The target is a DUF4123 domain-containing protein from Hymenobacter.

Target sequence: MSPPVSSDWLTAVPPADCTDVPAPLQELAASLATSSASRRSAVLWLAPPAYTAGPQWATQCLGLLPRHLGREVVATCEAQKTQRVPAAASALLRHILAVHPAAGHAGTWLWGLDALLARLPAPERCSLWDALFNLRQHPPLLLALPHTYREFGPAEPDRWLSADPCRGLVL

Starting antibody Fv, numbered sequentially along each chain: VH: QVQLQQSGPELVRPGVSVKISCKGSGYTFTDYEMHWVKQSHAESLEWIGVIDPSDGDTNYNQKFKDKATMTVDISSSTAYLELARLTSEDSAIYYCAREERYLLFFDYWGQGTLVTVSS VL: DIVMTQTPKFLLVSAGDKVTITCKASQSLLDFLTWYQQKPGQSPKLLIYYASTRYTGVPDRFTGSGYGTDFTFTISTVQAEDLAVYFCQQALYNPVTFGGGTKVEIK

All structures and outcomes here are computed predictions, and none has been confirmed by experiment.

The first design makes the replacements H:Y102K and H:L104H in CDR-H3 (H: and L: mark the antibody's heavy and light chains; unprefixed residues are the target's). H:Tyr102 rests against His100, His138 and Pro139, while H:Leu104 grazes Leu97 and Arg136. The design ranks far worse than the start, with no reliable placement on the target. Lysine and histidine may be too polar for this partly hydrophobic surface.

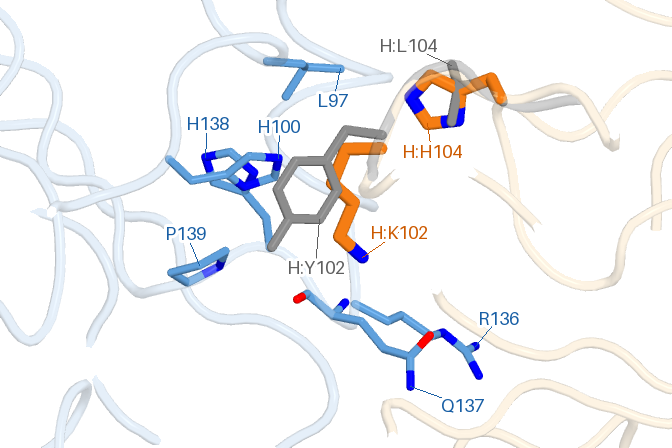
H:Y102K and H:L104H near Leu97, His100 and Arg136 to Pro139, with old side chains gray, new ones orange and target residues blue. These views use one predicted model apiece and draw its polar contacts as dashes; the discussion ignores those that don't recur across predictions.

Next come L:F32N and L:Y50F. In CDR-L1, L:Phe32 lies against helical Ser90, Leu93 and Arg94, and CDR-L2's L:Tyr50 leans on Arg94. This pair also ranks far worse, and its docking is uncertain. Asparagine probably cannot cover the helix as a phenyl ring does, though the missing tyrosine hydroxyl could matter too.

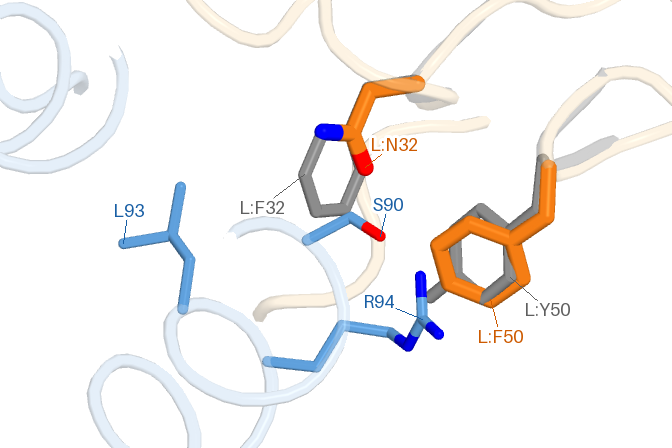
L:F32N and L:Y50F beside Ser90, Leu93 and Arg94, overlaid on the starting pose.

H:L104V shortens the leucine near Leu97 and Arg136, while L:S28Y enlarges a CDR-L1 serine that skims Ser127. The result ranks worse. L:Tyr28 now lies against Ser127 and H:Tyr102 reaches Leu97, while H:Val104 remains in marginal contact. These contacts do not explain the drop.

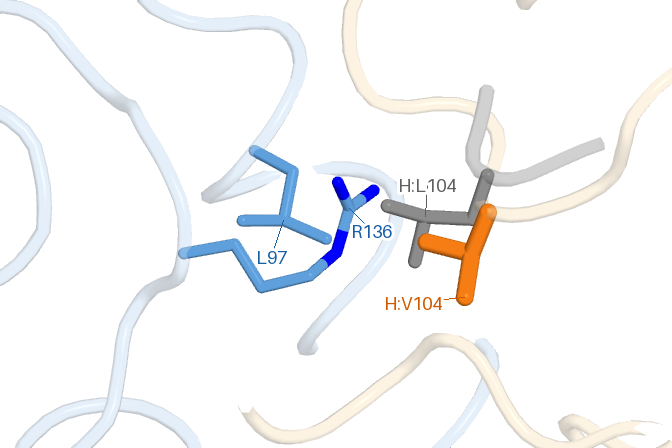
H:L104V with Leu97 and Arg136.

Another design combines H:R101K, H:L104Y and L:L30I. H:Arg101 has no lasting target contact, H:Leu104 only brushes Leu97 and Arg136, and L:Leu30 sits against Ala89, Ser90 and Ser127. It ranks better and becomes the current lead, carrying all three replacements forward.

H:Tyr104 fits against Leu97 and Arg136 and hydrogen-bonds to the Gln137 backbone. H:Lys101 grazes His100, and L:Ile30 keeps Ser90 and Ser127. Elsewhere, H:Glu33 gains a hydrogen bond to Gln137, L:Leu92 forms a backbone bond with Arg136, and L:Phe32 trades Ser90 for Leu97. L:Asp31 loses its hydrogen bond to Ser90, and L:Tyr67 its packing on Glu124. The new tyrosine's reach and hydroxyl plausibly help, but its share cannot be separated out.

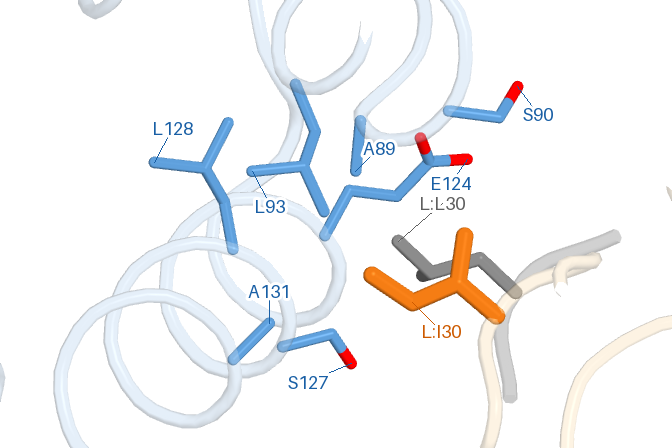
L:L30I among Ala89, Ser90, Leu93, Ser127 and Leu128.

H:Y104F then removes the hydroxyl that bonds to Gln137, and L:I30T makes the contact with Ser90 and Ser127 smaller and more polar. Against the current lead, this ranks far worse, and no dependable complex emerges. The lost hydrogen bond, the lost hydrophobic bulk or both could be responsible.

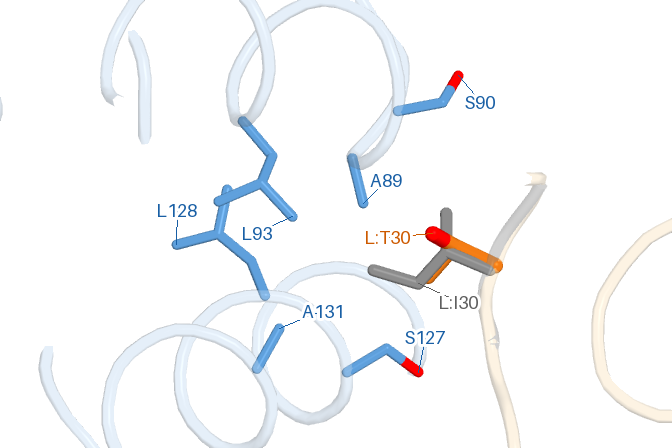
L:I30T near Ser90, Leu93 and Ser127, overlaid on the current lead's pose.

H:Y102D, H:Y104W and L:F32W change three rings together. H:Tyr102 covers His100, His138 and Pro139; H:Tyr104 meets Leu97, Arg136 and Gln137; and L:Phe32 covers Leu93, Arg94 and Leu97. The combination ranks far worse, leaving the binding mode unresolved. Two tryptophans may crowd the space around Leu97, and aspartate adds a charge that is costly to bury.

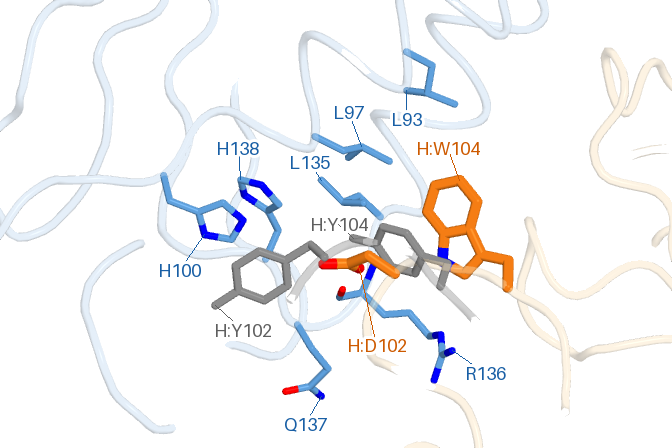
H:Y104W and H:Y102D around Leu97, His100 and Leu135 to His138.

L:D31N and L:Y50L both concern Arg94, which forms a salt bridge with L:Asp31 and lies against L:Tyr50. This design ranks far worse and has no trustworthy pose. Neutral asparagine cannot form a salt bridge, and leucine lacks a flat aromatic face, so the arginine likely loses support on both fronts.

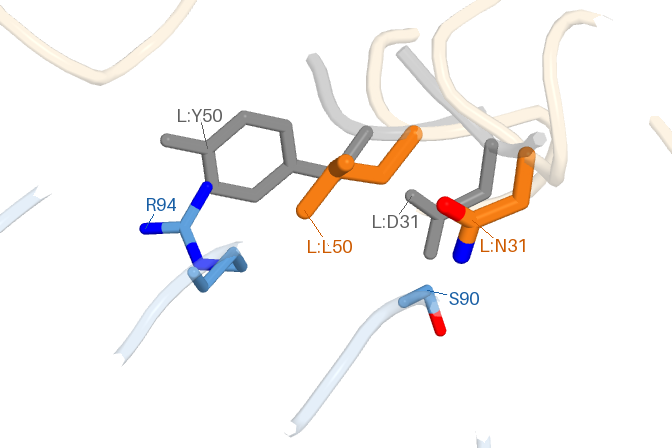
L:D31N and L:Y50L next to Ser90 and Arg94.

L:D31N returns with L:Y50F, again altering Arg94's partners, and H:E99Y replaces the CDR-H3 glutamate that pairs with Arg136. The ranking is far worse, with the antibody's position in doubt. Keeping a ring at L:50 is not enough here, perhaps because both arginines lose an acidic partner.

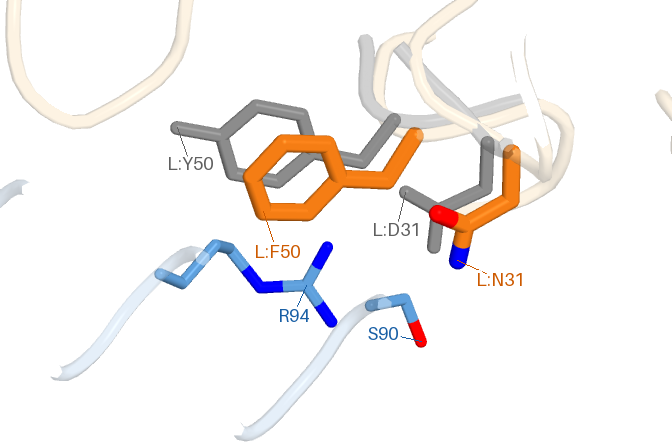
L:Y50F and L:D31N by Ser90 and Arg94, overlaid on the current lead's pose.

The next replacements are H:V50Q, H:Y102L and L:N94Y. In CDR-H2, H:Val50 skims Arg136 and Gln137; H:Tyr102 covers His100, His138 and Pro139; and CDR-L3's L:Asn94 rests on Arg136. Together they rank far worse.

L:Tyr94 adds a hydrogen bond to Arg136, H:Leu102 lies against Arg136 and His138, H:Gln50 grazes Gln137, and L:Tyr67 regains its packing on Glu124. However, H:Glu33 and H:Tyr104 lose their hydrogen bonds to Gln137, and H:Asp57 its salt bridge to Arg40. Added bulk around Arg136 may disturb this polar network.

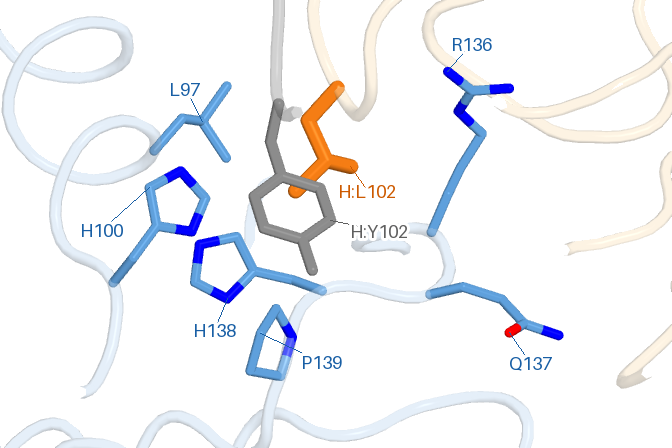
H:Y102L near His100, Arg136, His138 and Pro139.

H:D31S changes a CDR-H1 residue with no stable target contact, while H:Y102G removes the side chain covering His100, His138 and Pro139. This ranks worse. H:Ser31 also stays clear of the target, and H:Gly102 only brushes Leu97 and His100. Lost packing and a more flexible loop are plausible costs.

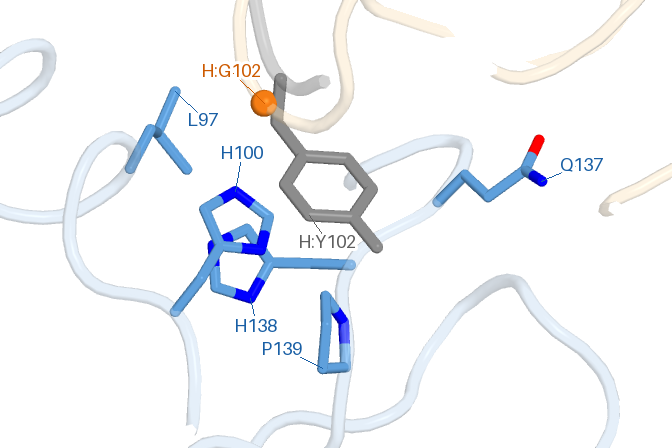
H:Y102G near Leu97, His100, His138 and Pro139.

H:Y102F keeps a ring at that same histidine patch, and L:F32L removes the one over Leu93, Arg94 and Leu97. The pair ranks far worse, with no convincing docked arrangement. Leucine may cover the helix too poorly, or H:102 may benefit from a hydroxyl.

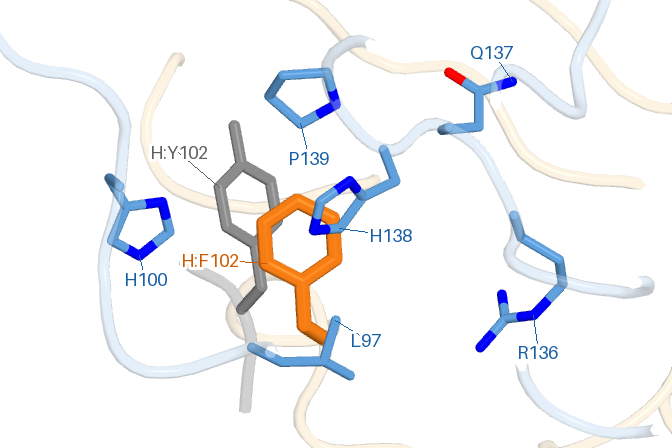
H:Y102F alongside His100, His138 and Pro139.

H:D57E lengthens the CDR-H2 acid paired with Arg40, and L:Y93F trims the CDR-L3 ring lying on Ala131 and Asn134. The design ranks better, so both replacements enter the current lead. The new residues keep the same partners, leaving the gain without a clear explanation. Glutamate may reach Arg40 more comfortably, or phenylalanine may better suit the small, nonpolar Ala131.

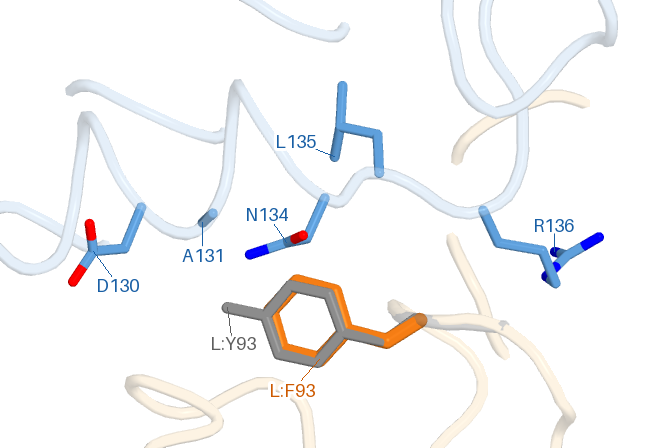
L:Y93F with Ala131, Asn134 and neighboring residues.

H:E99Q neutralizes the acid paired with Arg136, while L:Y50D and L:F93D put acids in place of the rings on Arg94 and on Ala131 and Asn134. This ranks far worse and yields no credible pose. An extra acid near Arg94 apparently cannot make up for losing a salt bridge and aromatic packing.

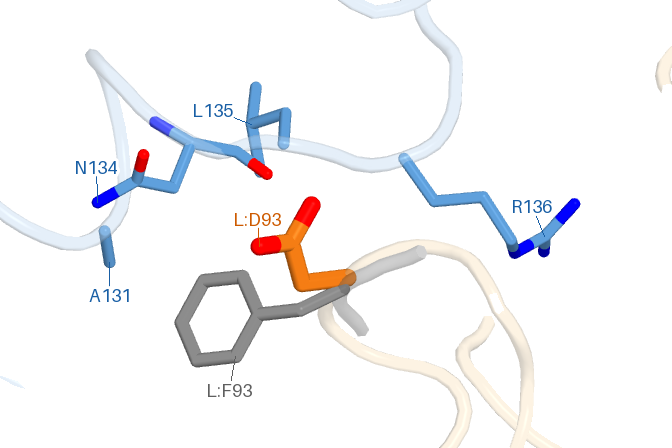
L:F93D near Ala131 and Asn134, overlaid on the current lead's pose.

H:E33Y replaces a CDR-H1 glutamate that, in the current lead, forms a salt bridge with Arg136 and a hydrogen bond with Gln137. It comes with H:Y102T, whose tyrosine lies against His100, Gln137, His138 and Pro139. The design ranks better, and both replacements are kept.

H:Tyr33 rests on Gln137, and H:Thr102 hydrogen-bonds to His100 while touching both histidines. L:Tyr67 loses its hydrogen bond to Glu124. Threonine's compact shape and hydroxyl may suit this patch, and H:Glu99 may supply enough charge for Arg136, but neither replacement is tested alone.

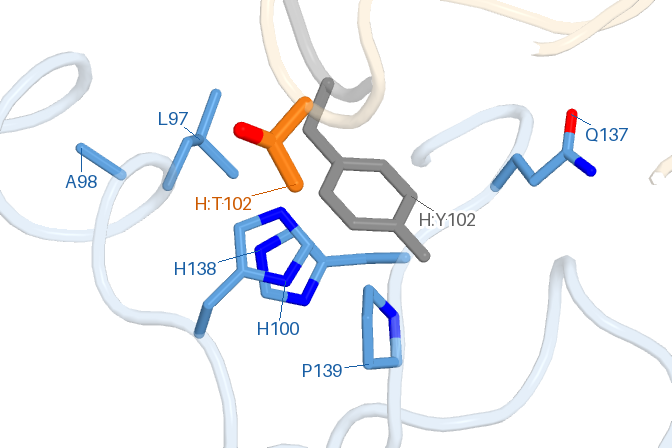
H:Y102T among Leu97, His100, Gln137, His138 and Pro139.

This last design is the best overall. It ranks far better than the start, has a confidently predicted interface, and carries H:E33Y, H:D57E, H:R101K, H:Y102T, H:L104Y, L:L30I and L:Y93F.

Final sequence: VH: QVQLQQSGPELVRPGVSVKISCKGSGYTFTDYYMHWVKQSHAESLEWIGVIDPSDGETNYNQKFKDKATMTVDISSSTAYLELARLTSEDSAIYYCAREEKTLYFFDYWGQGTLVTVSS VL: DIVMTQTPKFLLVSAGDKVTITCKASQSLIDFLTWYQQKPGQSPKLLIYYASTRYTGVPDRFTGSGYGTDFTFTISTVQAEDLAVYFCQQALFNPVTFGGGTKVEIK

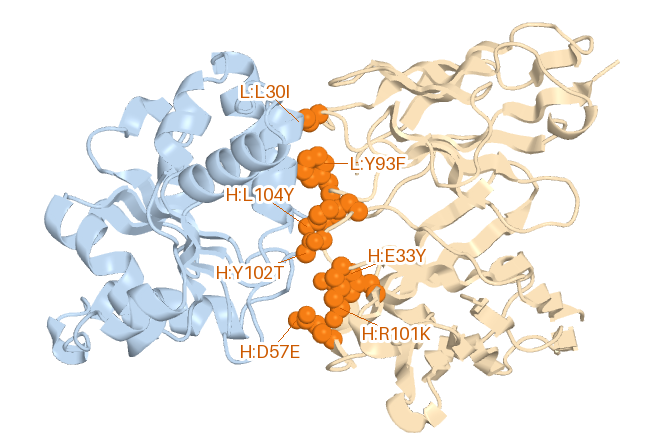
The final complex, with the target pale blue, the antibody pale orange and side chains that differ from the start as orange spheres.

The predictions favor acidic partners for the target's arginines: H:Glu57 for Arg40, H:Glu99 for Arg136 and L:Asp31 for Arg94. Arg136 is further held by H:Trp47, L:Asn94 and the backbones of L:Ala91 and L:Leu92. On the helices, they favor rings at L:Phe32, L:Tyr50 and L:Phe93, with hydrophobic L:Ile30 alongside. Near the target's loops, they favor tyrosines at H:104 and H:33 for Gln137, and a small hydroxyl-bearing residue at H:102 for His100.

Designs rank worse when they neutralize L:Asp31 or H:Glu99, replace L:Phe32, L:Tyr50 or H:Tyr104, or put a charge or glycine at H:102. Since every design changes several residues, these are patterns to treat with caution, and no single replacement is shown to be the cause.